# Editing a minibinder against a Kingella denitrificans lipoprotein

The starting design was an 83-residue minibinder that lay with two helices against its target, a lipoprotein from Kingella denitrificans. Every structure and binding effect described here was computed rather than measured.

Target sequence: MKKIHLSAIIAALVLSACSAPNPASGVSGGRSGYTLAQQHWSDVTKIRAEARRIGAKVRDGQMTKVQAAQHLNRFRLRTSGSNIVDDSVYEIYLQAMVDSQRGTITAAQSKAMIEHALRGWQQRWPHLNNKPNNPAFTNWLLEFMGMQPLQ

Starting design: NPLSSSERKKIIKEAKKIIKDFLEDVEFLREEFMDYLEEAEESENGEISEEEIEKELENFLRRLELMTQNFINYLKSLEKQAQ

The two are predicted to dock like this:
């Protein structure tokens, strides 16, 4: 069998916690003065924690996917406010949850809808005039999907 | 531009909380993946292929790396406040 051993997977998991990202990446003094809000990563952390809490309620049958998406919208708005990027991404996220709950799309199709919208914003972001300084909902969802943040 | 003793203590306290919260986030992510591996181990009919397990491992590692990068960016933003 020429496939990955589970014991090697477990060892890699322990060691990967020691990986350091490139600390010099993203340092640029010549940019157009764009900077993420001071509270941006704190807001991402808050949204992650709330999404985890609400996800447990969906898993336990205490909320539907749509109810959880609506709760998360109220939470993100209180936490990080509104902006064109987060509002656009949330609309697609909500539609994916509605369609998934109705059974009109599969879980894989729901994920693909969200990934497609996120890739669109990743492509537009470098060229976006007047970038929002706190796209915290979008950066949380990018992290959750294993995709690079807007920055 | 040196911080007061009170300001320094607040920043250190916040950094301690950020580190604690990060470790909790990592533990939840680890638990999710360990649950997946236990399900895959119990699958005797090959419904979960080794290729599928490898893809799920890659997804877990990518999410962990991004969460770690975002955590480091959070600490860097706090460090910048201290200057």
């Amino acid at each position: 069998m020429k496939k990955i051993h589970l014991s090697a997977i477990i060892a890699a998991l322990v060691l990967s916690a020691c990986s350091a990202p490139n600390p010099a990446s993203g340092v640029s003094g010549g940019r157009s003065g764009y900077t993420l809000a001071q509270q941006h990563w704190s807001d991402v952390t808050k949204i992650r924690a709330e999404a985890r809490r609400i996800g447990a309620k969906v898993r336990d049958g205490q909320m539907t996917k749509v109810q959880a998406a609506q709760h998360l919208n109220r939470f993100r708005l209180r936490t990080s406010g509104s902006n064109i990027v987060d509002d656009s991404v949330y609309e697609i996220y909500l539609q994916a949850m509605v369609d998934s709950q109705r059974g009109t799309i599969t879980a894989a199709q729901s994920k693909a809808m969200i990934e497609h919208a996120l890739r669109g914003w990743q492509q537009r972001w470098p060229h976006l005039n007047n970038k929002p300084n706190n796209p915290a909902f979008t950066n949380w969802l990018l992290e959750f999907m294993g995709m690079q943040p807007l920055q | 531009n040196p911080l007061s003793s009170s300001e320094r203590k607040k920043i250190i306290k916040e950094a301690k909380k950020i580190i604690k919260d990060f470790l909790e986030d990592v533990e939840f992510l680890r638990e999710e993946f360990m649950d997946y591996l236990e399900e895959a181990e119990e699958s005797e009919n090959g419904e979960i292929s080794e290729e599928e397990i490898e893809k799920e491992l890659e997804n877990f590692l990518r999410r962990l790396e991004l969460m770690t990068q975002n955590f480091i960016n959070y600490l860097k933003s706090l460090e910048k406040q201290a200057q």

On the binder's first helix, Asp25 formed salt bridges with target Arg48 and Arg52. The second helix supplied most of the interface, running from the target's Glu143–Gln148 stretch across the helical face bearing Trp41, Ser42 and Thr45. Each step edited the best design so far and was judged against it.

## Step 1: F28W

Binder Phe28, on the first helix, rested against target Arg52. Replacing it with tryptophan had no appreciable effect on predicted binding, and the edit was set aside. The pose shifted, but Trp28 met the same arginine, suggesting that either aromatic ring could cover that side chain.

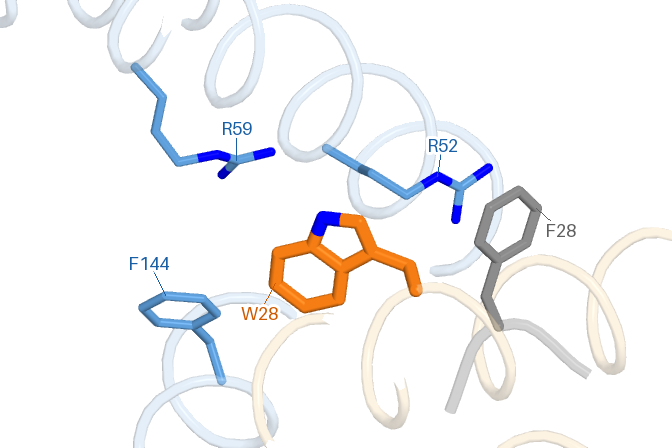
F28W beside target Arg52, Arg59 and Phe144, with the old side chain gray, the new one orange and target residues blue. The close-ups each come from a single predicted structure, whose polar contacts are dashed; some don't hold up in repeat predictions, and the text doesn't count them.

## Step 2: Q81I

Binder Gln81, near the end of the second helix, lay against target loop residue Gln38. With isoleucine there, the binder was predicted to grip about as well, so glutamine stayed. Ile81 kept the contact, which apparently did not require a polar amide.

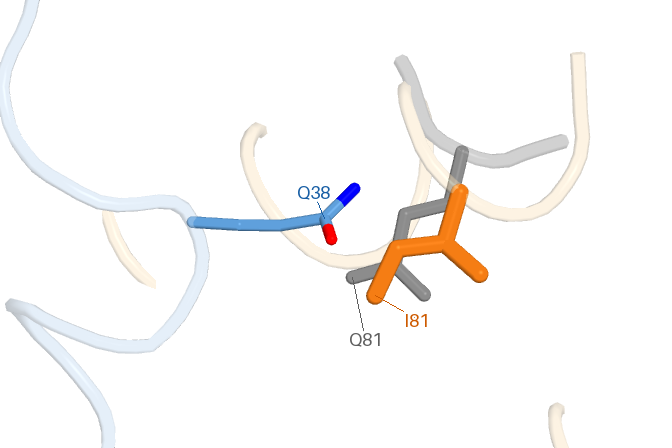
Q81I beside target Gln38.

## Step 3: L37I

Binder Leu37, on the first helix, grazed target Leu6. Modelled binding with its isomer isoleucine held level, and the edit was not kept. In a shifted pose, Ile37 settled against target Ile9 while binder Phe60 left target Leu13, perhaps an even trade of hydrophobic contacts.

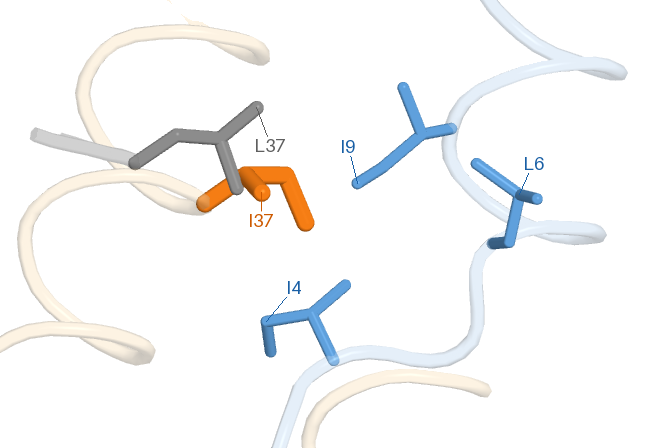
L37I with target Ile4, Leu6 and Ile9.

## Step 4: E50Q

Binder Glu50, on the second helix, only brushed target Met1. For the uncharged glutamine variant, predicted affinity stayed level with the best design so far, which remained the starting one. Gln50 found no lasting partner, and binder Phe60 lost target Leu13 as the pose moved. Neither that contact nor the charge seemed to matter much.

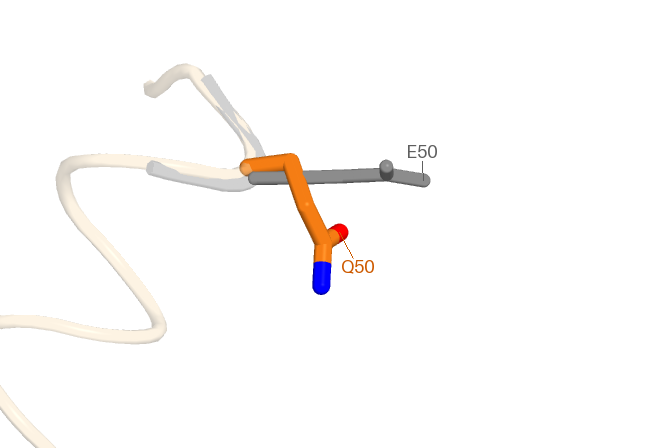
E50Q, with the old binder laid onto the new pose and no target residue near enough to draw.

## Step 5: L23E + N59L

Binder Leu23, on the first helix and without a consistent target contact, became glutamate. Binder Asn59, on the second helix and just reaching target Met145, became leucine. The pair pushed predicted binding upward, and both edits were carried forward.

Glu23 still had no partner, while Leu59 lightly touched target Lys111, Phe144, Met145 and Gly146. The pose adjusted, bringing binder Leu66 against target Glu143. Leucine may have suited the largely nonpolar patch better than asparagine, but neither edit was tried alone, so the credit could not be assigned.

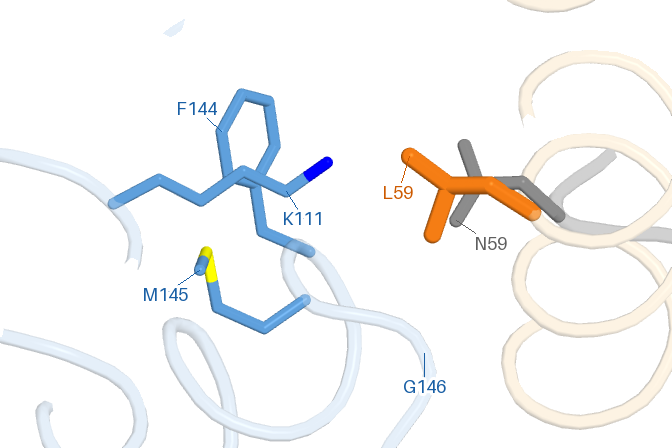
N59L with target Lys111, Phe144, Met145 and Gly146.

## Step 6: M67I

Binder Met67 sat at the heart of the interface, against target Arg48 and Glu143. After its replacement by isoleucine, computed binding improved, and the edit joined the best design so far.

Ile67 kept both partners, but the binder resettled. Its Asn70 exchanged a hydrogen bond to target Glu143 for one to Thr45 and came against Val44, while its Leu66 left target Gln148. The shorter, less flexible side chain plausibly let the second helix seat more favorably.

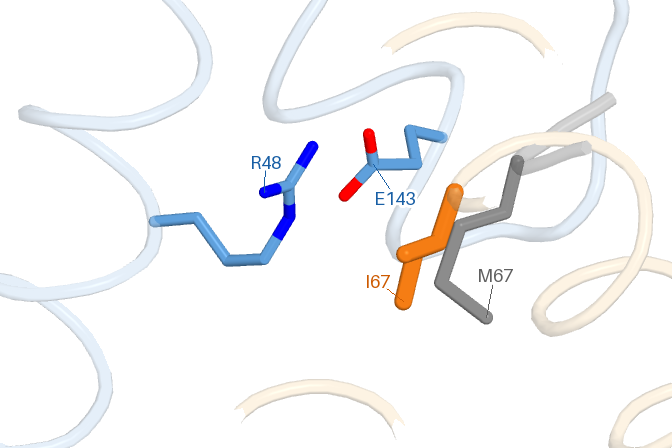
M67I with target Arg48 and Glu143.

## Step 7: E24V + R62L

Binder Glu24, which skimmed target Arg52, became valine, and binder Arg62, which lay on target Gly146, became leucine. The prediction for this pair was strongly unfavorable, and both were dropped. The variant could not be placed reliably, leaving no new contacts to read. Swapping charged side chains for hydrophobic ones may have hurt at either site.

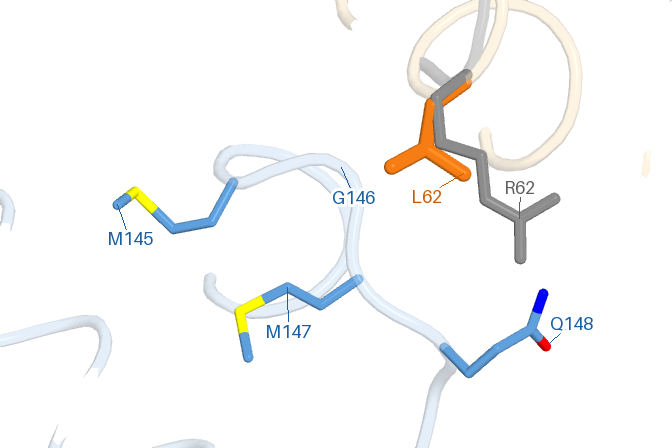
R62L laid onto the earlier design's pose, near target Met145, Gly146, Met147 and Gln148.

## Step 8: R63L

Binder Arg63 leaned on target Phe144 and hydrogen-bonded to its backbone. With leucine instead, the binder was predicted to grip far worse, so arginine stayed. No dependable pose emerged. A leucine side chain cannot donate a hydrogen bond and has less reach, so it probably lost the attachment to the target's backbone.

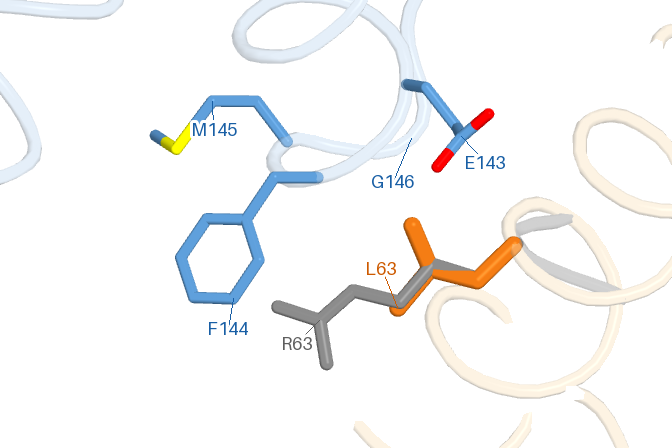
R63L laid onto the earlier design's pose, near target Glu143, Phe144, Met145 and Gly146.

## Step 9: I72V

Binder Ile72, on the second helix, touched target Pro21. Predicted binding with the smaller valine held steady, and the edit was not adopted. The pose shifted and Val72 had no persistent partner, suggesting that the proline contact contributed little.

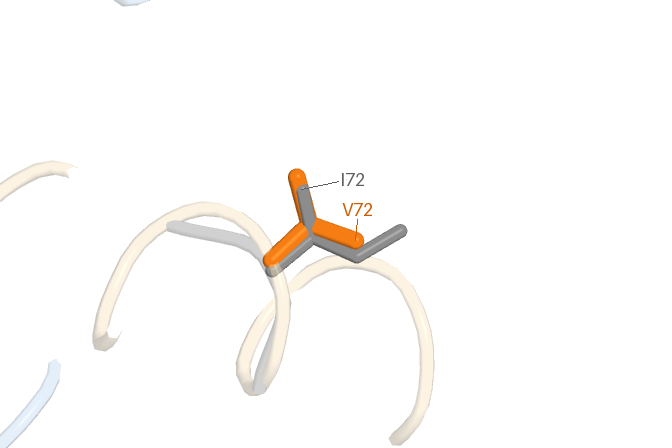
I72V, with the old binder laid onto the new pose and no target residue within drawing range.

## Step 10: R62Y

Binder Arg62, resting on target loop residue Gly146, was changed to tyrosine. Expected affinity fell far below that of the best design so far, and the variant was discarded. It gave no trustworthy pose. A rigid ring may have fitted this loop poorly, although the leucine in step 7 suggested a shared explanation: both variants lacked arginine's long, flexible, positively charged side chain.

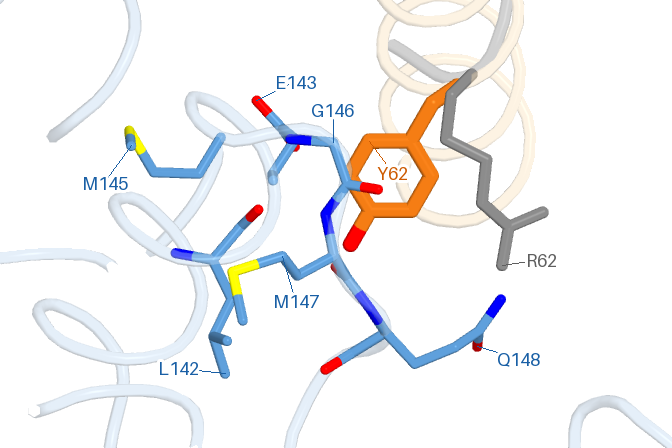
R62Y laid onto the earlier design's pose, near target Leu142, Glu143 and Met145 through Gln148.

## Step 11: Y74D

Binder Tyr74 covered target Trp41, Ser42 and Thr45 and hydrogen-bonded to Ser42. Substituting aspartate pushed predicted binding sharply downward, and the edit was rejected. The complex could not be modelled with confidence. Aspartate, being much shorter than tyrosine, may have been unable to reach the target helix.

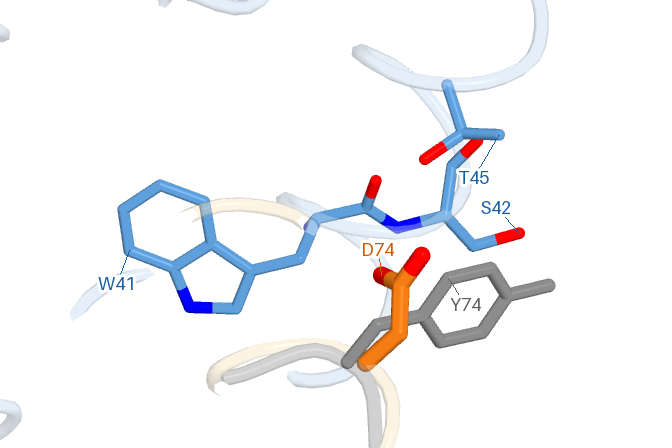
Y74D laid onto the earlier design's pose, near target Trp41, Ser42 and Thr45.

## Step 12: L66V

Binder Leu66 nestled against target Glu143, Gly146 and Met147. After it was shortened to valine, computed binding remained comparable, and leucine was retained.

Val66 kept those partners in a shifted pose. Binder Asn70 traded target Val44 and Thr45 for a hydrogen bond to Glu143, and binder Tyr74 also left Thr45. Meanwhile, binder Asn73 gained a hydrogen bond to target Gln151, and binder Gln81 met target Gln38. These gains and losses may have cancelled.

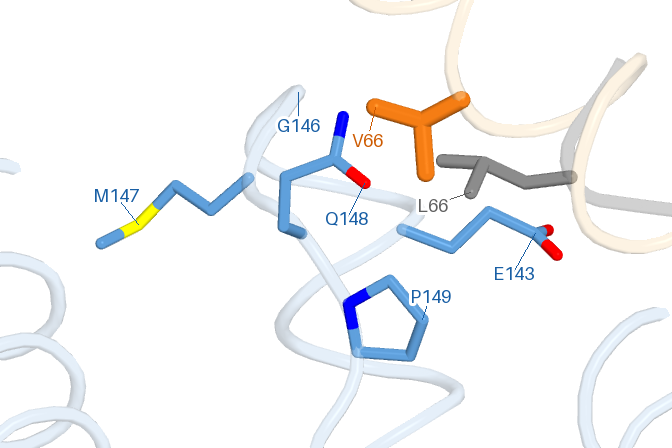
L66V with target Glu143 and Gly146 through Pro149.

## Step 13: D21Y + L57F

Binder Asp21, in glancing contact with target Thr45, became tyrosine, and binder Leu57, with no regular target partner, became phenylalanine. The combination was predicted to be unfavorable and was not kept.

Tyr21 pressed against Thr45, Phe57 remained unengaged, and a change of pose let binder Arg62 hydrogen-bond to the backbone of target Gly146. These added contacts did not explain the decline, and neither edit could be singled out.

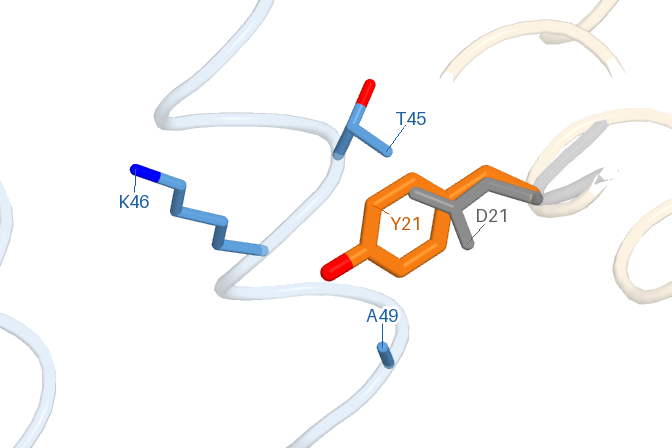
D21Y near target Thr45, Lys46 and Ala49, with the old binder laid onto the new pose.

## Step 14: Y74E

Binder Tyr74, lying across target Trp41, Ser42 and Thr45 with a hydrogen bond to Ser42, was changed to glutamate. With this edit, the binder was predicted to grip better, and it became the best design so far.

Glu74 stayed against Trp41 and Ser42 and hydrogen-bonded to Thr45. In the adjusted pose, binder Ser77 also bonded to the backbone of target Gln38. Aspartate carried the same charge and had fared far worse, so the likely difference was reach: glutamate's extra methylene could preserve packing while bringing its carboxylate to the threonine.

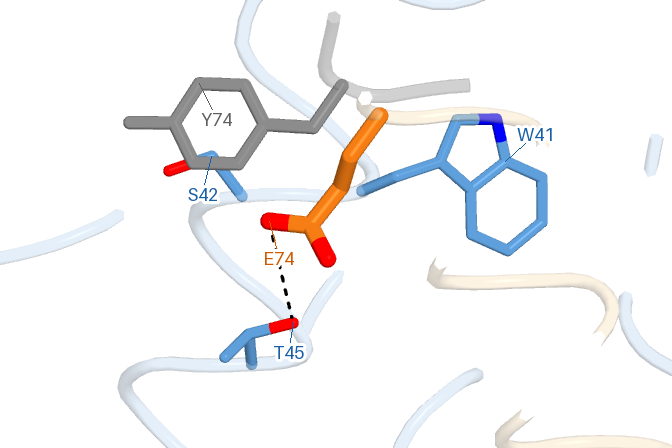
Y74E with target Trp41, Ser42 and Thr45.

## Step 15: F22L

Binder Phe22, on the first helix, had no sustained contact with the target. Modelled binding with leucine there held, and phenylalanine stayed. The pose moved, but Leu22 was equally unengaged, which probably explained why the ring made little difference.

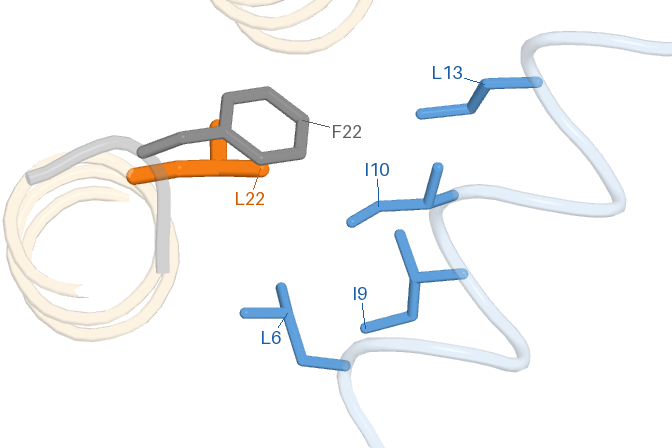
F22L with target Leu6, Ile9, Ile10 and Leu13.

## Step 16: N70Q + N73M

Binder Asn70, which touched target Trp41 and Val44 and hydrogen-bonded to Thr45 and the Trp41 backbone, became glutamine. Binder Asn73, also against Trp41, became methionine. Predicted affinity fell steeply relative to the best design so far, and neither edit was kept.

No reliable placement was found. Lengthening residue 70 could have moved its amide out of hydrogen-bonding position, but methionine might also have crowded the tryptophan.

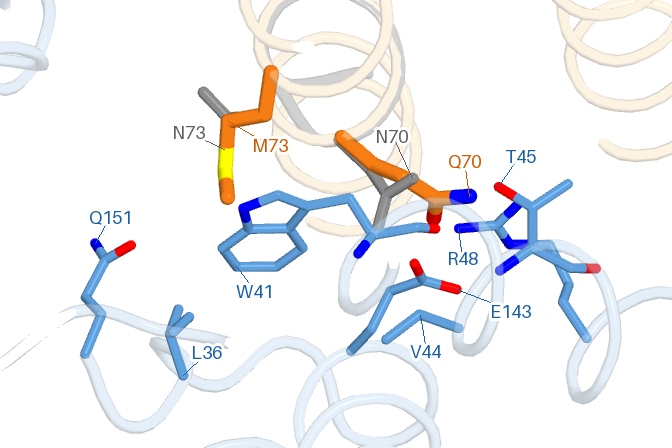
N70Q + N73M laid onto the earlier design's pose, with target residues including Trp41, Val44, Thr45 and Glu143.

## Step 17: S77A

Binder Ser77 hydrogen-bonded to the backbone of target Gln38. Removing its hydroxyl moved predicted binding essentially nowhere, and serine stayed. Ala77 only grazed Gln38 in a shifted pose. A hydrogen bond at the interface's edge, where water competes, may have been worth little.

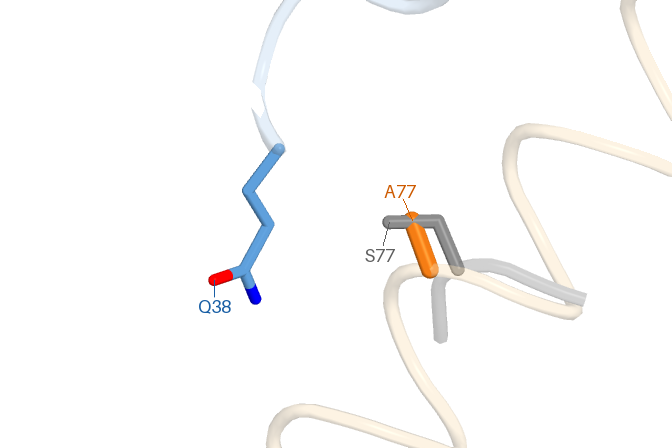
S77A beside target Gln38.

## The resulting design

The best design overall carried L23E + N59L + M67I + Y74E. It was predicted to bind far better than the starting design, with a confidently modelled interface.

Final sequence: NPLSSSERKKIIKEAKKIIKDFEEDVEFLREEFMDYLEEAEESENGEISEEEIEKELELFLRRLELITQNFINELKSLEKQAQ

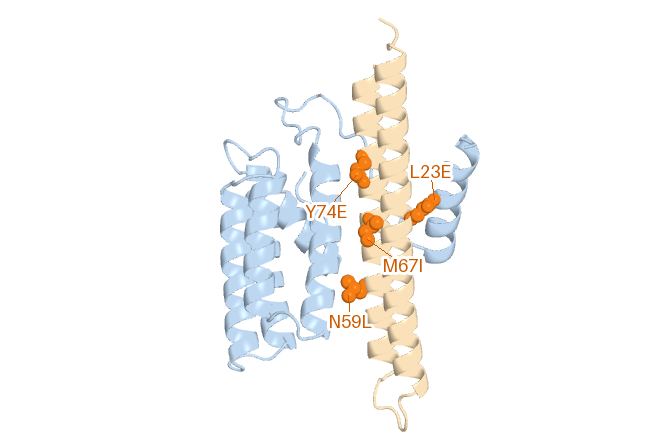
The whole final complex, with the target pale blue, the binder pale orange and side chains that differ from the start as orange spheres.

## What this target wants from a binder

The predictions favored a second helix spanning the target's Trp41–Arg48 face and Glu143–Gly146 stretch. At binder position 67, isoleucine was preferred to methionine against target Arg48 and Glu143, while position 66 accepted leucine or valine. Position 74 appeared to need a hydrogen-bonding side chain long enough to reach the target helix, with glutamate ahead of tyrosine. Binder Glu23 and Leu59 were supported only as a pair.

Arginine was favored at binder positions 62 and 63, against target Gly146 and Phe144 respectively, as was keeping the asparagine pair at 70 and 73 beside target Trp41. On the first helix, either aromatic tried at position 28 served against target Arg52. Binder Asp25 retained its salt bridges to target Arg48 and Arg52, although no edit tested their importance.

The predictions argued against tyrosine at binder position 62, leucine at 63 and aspartate at 74, and against the pairs E24V + R62L, N70Q + N73M and, less severely, D21Y + L57F. Edits around the periphery mostly changed little. Modelled binding appeared to depend most on side-chain length, shape and hydrogen bonding along binder positions 62 to 74.